The starting design is a nanobody directed at a plasmid stabilization system protein from Chloroflexota. It has no reliably modelled position on that target, and it serves as the first parent, the best design so far, on which edits are made. All structures and binding changes here come from computation rather than experiment.

Target: MRPSRRYRFIFAPVTREHLAAIDRQYHGLIRDVLETQLRFEPLVAVRNRQPLKRPILGAEWKIRFGPGNRFRVFYRVDEGEGSVYILAIGEKRGNTLWIGGEEIVT

Starting nanobody: EVQLVESGGGLVQPGGSLRLSCAASGGTSSSYATGWFRQAPGKEREFVAAIDSKFGNTAYADSVKGRFTISADNSKNTAYLQMNSLKPEDTAVYYCAKEEFLEPTDWGQGTLVTVSS

Modelled complex:
């Protein structure tokens, strides 16, 4: 595979709090998934990487991954810059999404 | 490659104010997440504040909340740290950094802030 571009990752500062709410043992997994799935093809929809029907915290896309498919990263792409903006990082617990220790409705 | 230059450090009395600047150069995009960190003598470098200049999201260390304000001017490729109500415990070398995955990847050379009578 040879994609046309390698995107830069820019993390919203608030994602420090989002990651702090996720067990540190998974921080490496989160980094690895971003590197393998968003570095080159952030705008390619597949089963675990889809555009959002409604924006979440300014994000237009999400990716799902991890044990029990419980982690979510919400992101937006600026094609002109070649950047992926990581805007929220969350965890599903049952059917409920938690971001930064806060339950997110819809 | 981006170069980061801090400025604005100096000697200030307790209760005083300083504004630090972090100018980015090197001919690349001005849309970076910028963080401020500090290192006091004999201590590890610690996070102070960060801003995403495109969306304006900020975060602060608890020790500086309410006293420090981070901002950015995209037209000048510059981030600022406004430090008010300074305490002797704020004495440190202050570094700005570009961040990837919330970890610094490029550092400035540092600017010394001394809070003392």
């Amino acid at each position: 595979m040879r994609p046309s571009r390698r995107y830069r990752f820019i993390f919203a500062p608030v994602t420090r709090e989002h990651l702090a709410a996720i067990d540190r043992q998974y921080h490496g997994l989160i980094r690895d998934v971003l590197e393998t799935q968003l570095r080159f093809e952030p705008l390619v929809a597949v089963r675990n990487r889809q555009p959002l029907k409604r924006p979440i915290l300014g994000a237009e896309w999400k990716i799902r991954f991890g044990p029990g498919n419980r982690f979510r990263v919400f992101y937006r792409v600026d094609e002109g810059e070649g950047s992926v903006y990581i805007l929220a990082i969350g965890e599903k617990r049952g059917n409920t999404l938690w971001i930064g220790g806060e339950e997110i409705v819809t | 490659e981006v170069q980061l230059v801090e400025s604005g450090g100096g000697l200030v009395q307790p209760g005083g104010s300083l504004r630090l600047s972090c100018a980015a150069s090197g001919g690349t995009s001005s849309s970076y997440a910028t963080g401020w960190f500090r290192q006091a003598p004999g201590k590890e470098r610690e996070f102070v504040a960060a801003i995403d200049s495109k969306f304006g999201n900020t975060a602060y260390a608890d020790s500086v909340k309410g006293r420090f304000t981070i901002s950015a001017d995209n037209s000048k490729n510059t981030a600022y740290l406004q430090m008010n109500s300074l305490k002797p415990e704020d004495t440190a070398v202050y570094y700005c950094a570009k961040e990837e995955f919330l970890e610094p990847t490029d550092w400035g050379q540092g600017t010394l802030v001394t809070v003392s009578s």

Residues are numbered sequentially along each chain, without an antibody numbering scheme.

## Design 1

Checked in silico, Phe101 to Ile with Leu102 to Phe looks like a downgrade in predicted binding. These CDR3 edits exchange the order of an aromatic and an aliphatic side chain. Neither version docks convincingly, so contacts cannot explain the difference.

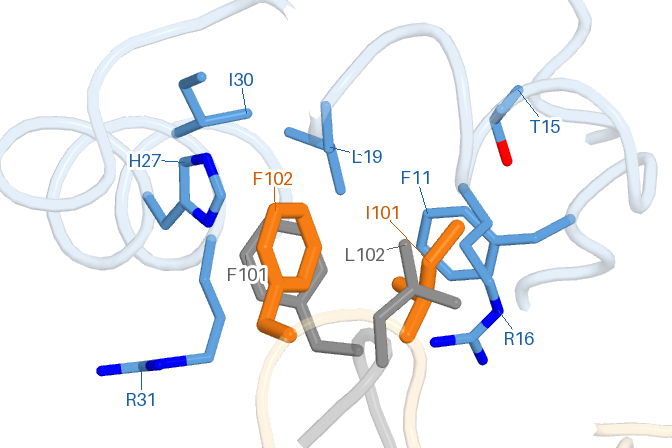
Phe101 to Ile and Leu102 to Phe near target Phe11, Arg16 and Arg31, with the old binder laid onto the new pose (old side chains gray, new orange, target blue). Throughout, dashed lines are the polar contacts of just the one model drawn; the text goes by what most predictions agree on, which may be fewer bonds.

## Design 2

For Ala50 to Val in CDR2, the predicted result is a loss relative to the parent. The side chain gains two methyl groups, but with no dependable pose before or after, the cause is unclear.

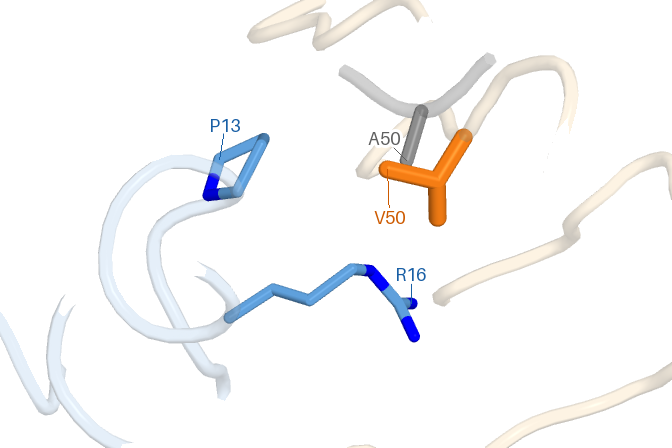
Ala50 to Val, with target Pro13 and Arg16.

## Design 3

Ser31 to Asn with Tyr32 to Phe, both in CDR1, gives a far tighter predicted binder, and both edits carry forward. A well-defined pose appears. Asn31 hydrogen-bonds to target Glu81 and makes a backbone hydrogen bond with target Arg8, while Phe32 has no consistent contact. The longer amide may help anchor the loop, but neither edit is tested alone.

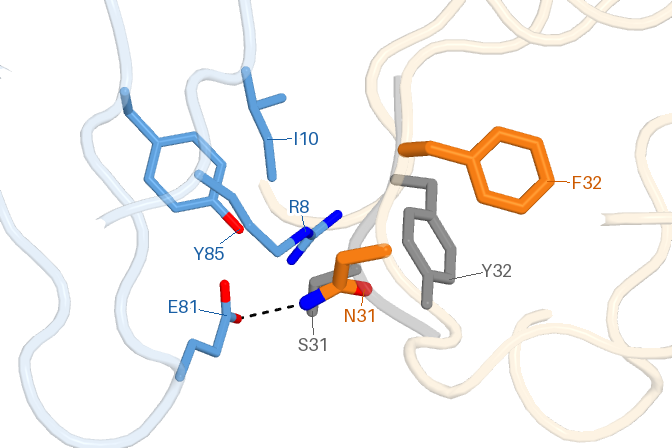
Ser31 to Asn and Tyr32 to Phe, with target Arg8 and Glu81.

## Design 4

Phe32 to Leu with Leu102 to Val looks like a large downgrade in modelled binding, and the pose becomes uncertain. The parent's Leu102 rests on target Phe11, Thr15 and Arg16, with a backbone hydrogen bond to Arg16. Valine may be too short to fill that space, or Phe32 may matter for the shape of CDR1.

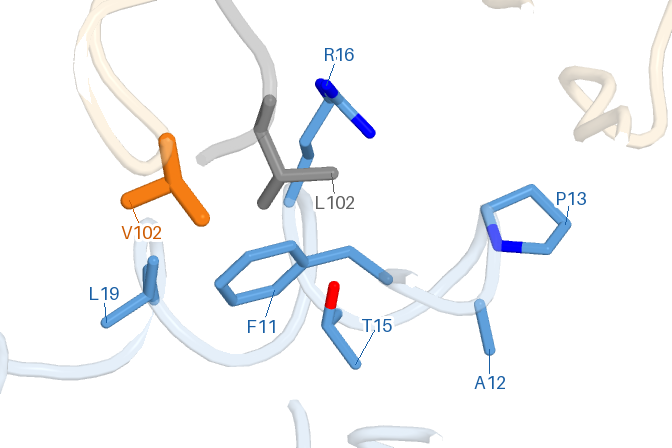
Leu102 to Val, with target Phe11, Thr15 and Arg16.

## Design 5

With Phe55 to Leu and Ala59 to Arg in CDR2, predicted binding falls far below the parent's. Phe55 lay against target Tyr85 and Ala59 against target Pro13, and no clear pose remains. Losing an aromatic pairing or crowding the proline with a long, charged side chain could each be responsible.

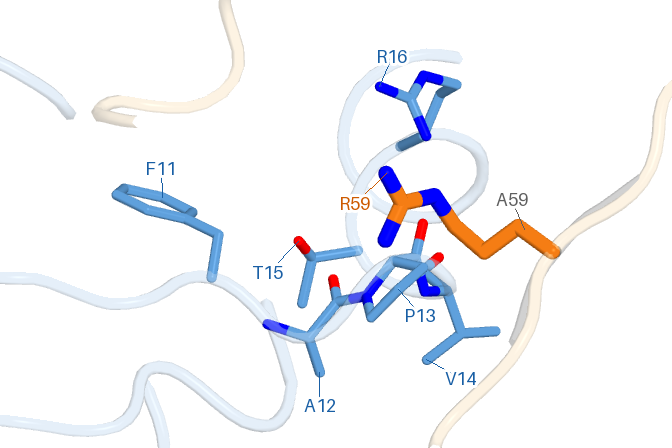
Ala59 to Arg, laid onto the earlier design's pose, with target Pro13 and Val14.

## Design 6

Asp52 to Leu with Lys54 to Phe makes a looser predicted binder, with no settled pose. In the parent, Asp52 touches target Pro13, while Lys54 lies on target Tyr85 and forms salt bridges with Asp78 and Glu81. Phenylalanine cannot pair with those acids, a plausible cost, though the edits are not separated.

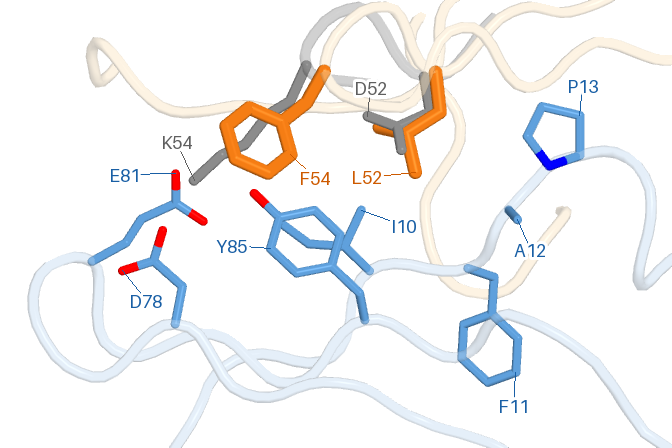
Asp52 to Leu and Lys54 to Phe, with target Pro13, Asp78, Glu81 and Tyr85.

## Design 7

Checked computationally, Asp52 to Arg with Ala59 to Phe looks like a large downgrade. Both original residues meet target Pro13, and the variant has no trustworthy placement. Two much bulkier side chains may not fit around that ring.

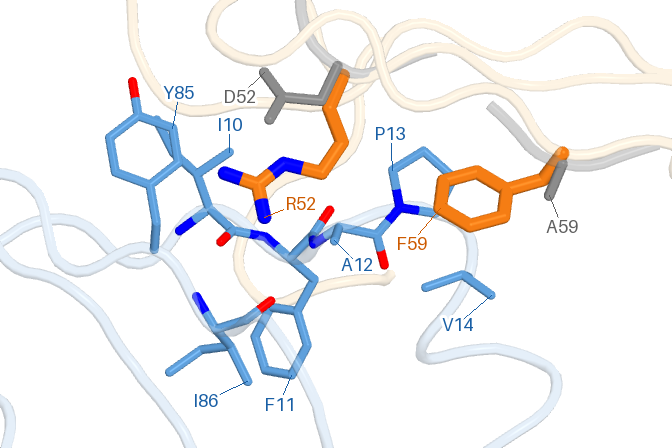
Asp52 to Arg and Ala59 to Phe, laid onto the earlier design's pose, with target Ala12, Pro13 and Tyr85.

## Design 8

For Ala59 to Pro, the computed result is a large loss against the parent, and the pose no longer holds. This edit isolates position 59. Proline removes a backbone NH and restricts the chain, which may distort the surface that meets target Pro13.

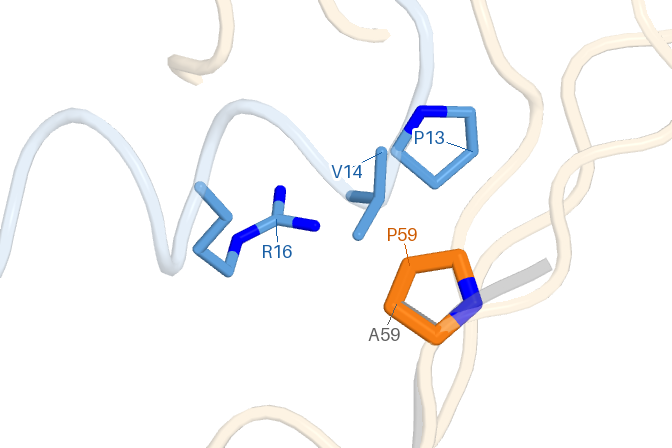
Ala59 to Pro, laid onto the earlier design's pose, with target Pro13, Val14 and Arg16.

## Design 9

Ala50 to Ile with Leu102 to Ile yields a far looser predicted binder that lacks a clear pose. Isoleucine adds bulk where Ala50 touches target Pro13. At 102 it moves the branch nearer the backbone, possibly spoiling the fit against target Phe11 and Arg16.

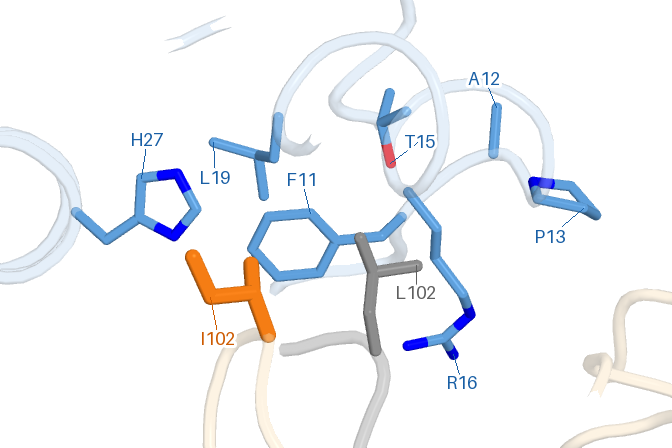
Leu102 to Ile, with target Phe11, Thr15 and Arg16.

## Design 10

Phe101 to Thr looks like a large downgrade in predicted binding. The parent's ring spans target Phe9, Phe11, Arg31 and Glu35, and with threonine the docking becomes unreliable. A small polar side chain probably cannot cover this partly aromatic patch.

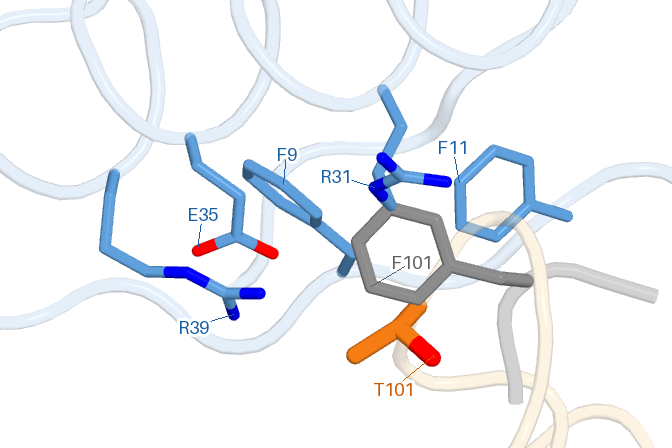
Phe101 to Thr, with target Phe9, Phe11, Arg31 and Glu35.

## Design 11

With Ala50 to Met and Phe101 to Trp, modelled binding drops far below the parent's, and the pose is again indefinite. Tryptophan keeps an aromatic ring but may be too broad for the patch at target Phe9 and Phe11. Methionine could equally be crowding target Pro13.

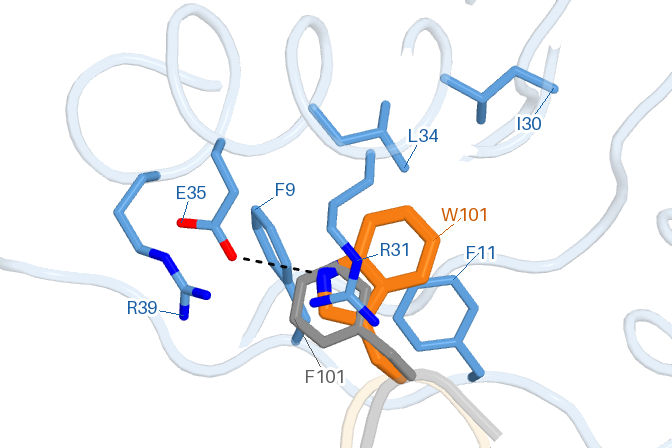
Phe101 to Trp, with target Phe9, Phe11, Arg31 and Glu35.

## Design 12

Asn31 to Trp with Leu102 to Gln is predicted to bind far more loosely, with no stable placement. Tryptophan removes the amide near target Glu81, and glutamine puts a polar group where leucine met target Phe11. Either could account for the loss.

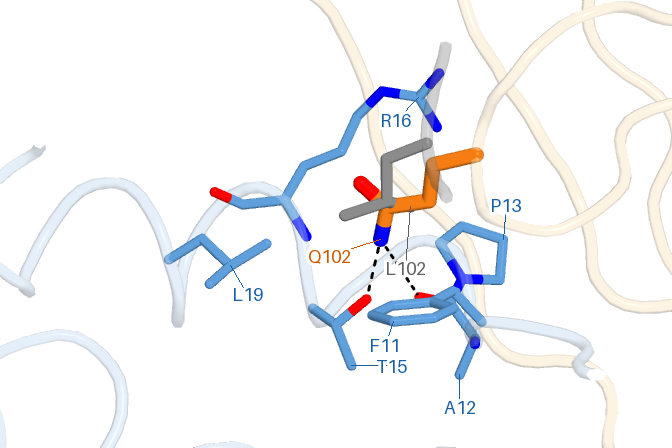
Leu102 to Gln, with target Phe11, Thr15 and Arg16.

## Design 13

Checked in silico, Asp52 to Leu with Phe101 to Tyr looks like a large upgrade in predicted binding, and this becomes the parent. Where Asp52 touched only target Pro13, Leu52 also reaches Ile10, Ala12 and Tyr85, a largely nonpolar surface suited to leucine. Tyr101 keeps the packing on target Phe9, Phe11 and Arg31 and adds a hydrogen bond to Glu35.

Elsewhere, binder Phe55 gains target Leu87, and binder Asn57 gains Pro13 and a hydrogen bond to the Val14 backbone, while binder Leu102 loses Thr15. The credit cannot be divided between the edits, but Leu52 is evidently tolerated here, which casts suspicion on Lys54 to Phe in design 6.

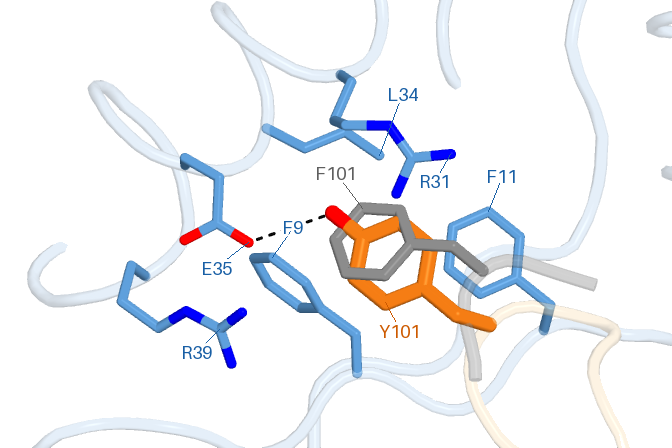
Phe101 to Tyr, with target Phe9, Phe11, Arg31 and Glu35.

## Design 14

For Thr58 to Ile in CDR2, the predicted result is rough parity, and the parent stays. Either residue only grazes target Pro13 and Val14, so the added hydrophobicity probably has little to act on.

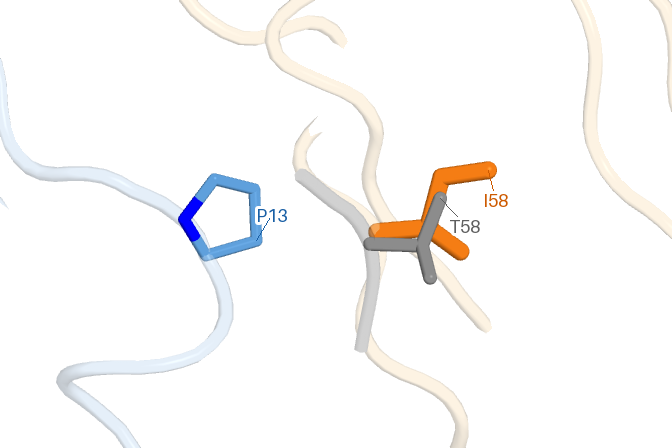
Thr58 to Ile, with target Pro13.

## Design 15

Asn57 to His gives a looser predicted binder. Asn57 sits against target Ala12, Pro13 and Val14 and hydrogen-bonds to the Val14 backbone. Histidine keeps Ala12 and reaches Leu87 but gives up the rest, suggesting that its ring cannot place a polar group as well.

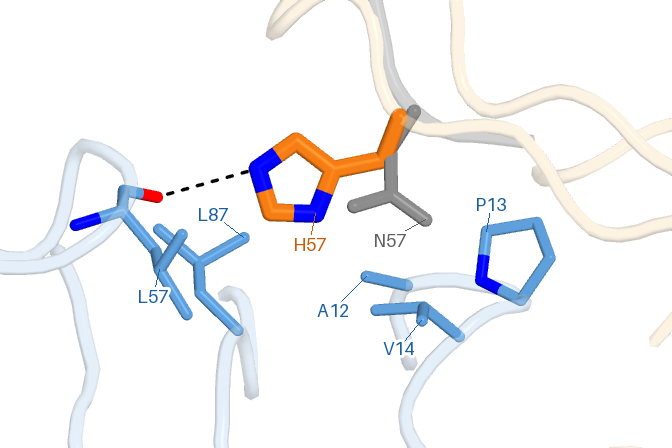
Asn57 to His, with target Ala12, Pro13, Val14 and Leu87.

## Design 16

Ile51 to Tyr in CDR2 looks like a wash in modelled binding and is not kept. Both side chains merely brush target Pro13, consistent with a position that contributes little directly.

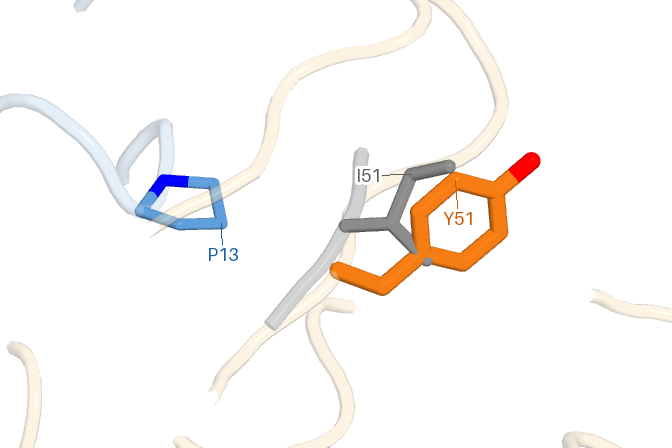
Ile51 to Tyr, with target Pro13.

## Design 17

For Asn57 to Ser, the predicted result is a gain over the parent, and the edit is kept. Serine retains target Ala12 and the hydrogen bond to the Val14 backbone, although it no longer packs against Pro13 or Val14. Binder Ala33 now meets Pro13, and binder Lys98 comes near target Arg8, a potentially repulsive pairing. Keeping the hydrogen bond with less bulk may let the binder settle better.

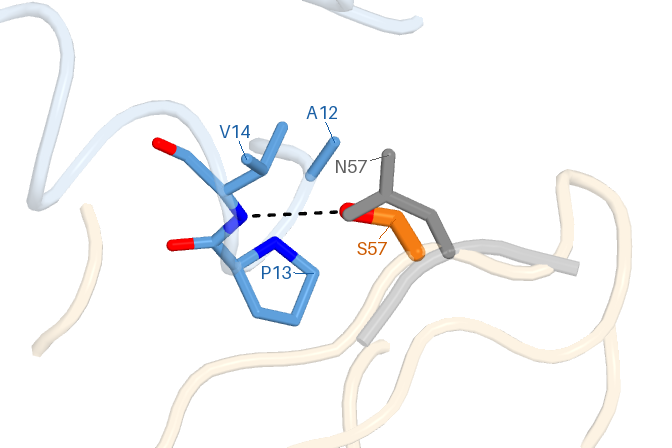
Asn57 to Ser, with target Ala12, Pro13 and Val14.

## What the predictions favor

Design 17 is the best overall, with a well-defined modelled interface and far better predicted binding than the start. It carries Ser31 to Asn, Tyr32 to Phe, Asp52 to Leu, Asn57 to Ser and Phe101 to Tyr.

Final nanobody: EVQLVESGGGLVQPGGSLRLSCAASGGTSSNFATGWFRQAPGKEREFVAAILSKFGSTAYADSVKGRFTISADNSKNTAYLQMNSLKPEDTAVYYCAKEEYLEPTDWGQGTLVTVSS

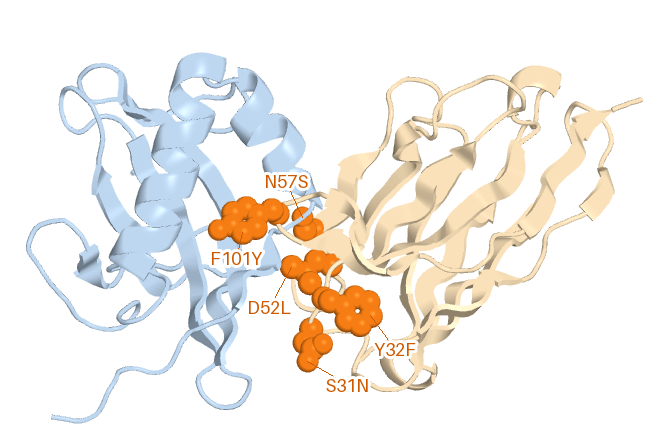
The final complex, with the target pale blue, the binder pale orange and side chains that differ from the start as orange spheres.

The predictions favor close coverage of the target's stretch from Phe9 to Arg16. In CDR3, that means an aromatic at 101 over target Phe9 and Phe11, with tyrosine also hydrogen-bonding to Glu35 and Arg39 in the final model. Leucine at 102 lies against target Phe11 and Arg16, and Arg16 also meets binder Phe47 and forms a salt bridge with binder Glu99.

Around target Pro13, the favored binder has alanines at 33, 50 and 59, leucine at 52, and a small polar residue at 57 to bond with the Val14 backbone. Binder Phe55 covers target Tyr85 and Leu87, and binder Lys54 pairs with Asp78 and Glu81. The CDR1 pair Asn31 and Phe32 accompanies the first clear pose, while the edits tried at 51 and 58 change little.

The single edits argue against threonine at 101, proline at 59, histidine at 57 and, in the starting design, valine at 50. Paired edits suggest, less firmly, avoiding bulk at 50 and 59, loss of the positive charge at 54, and replacement of Leu102.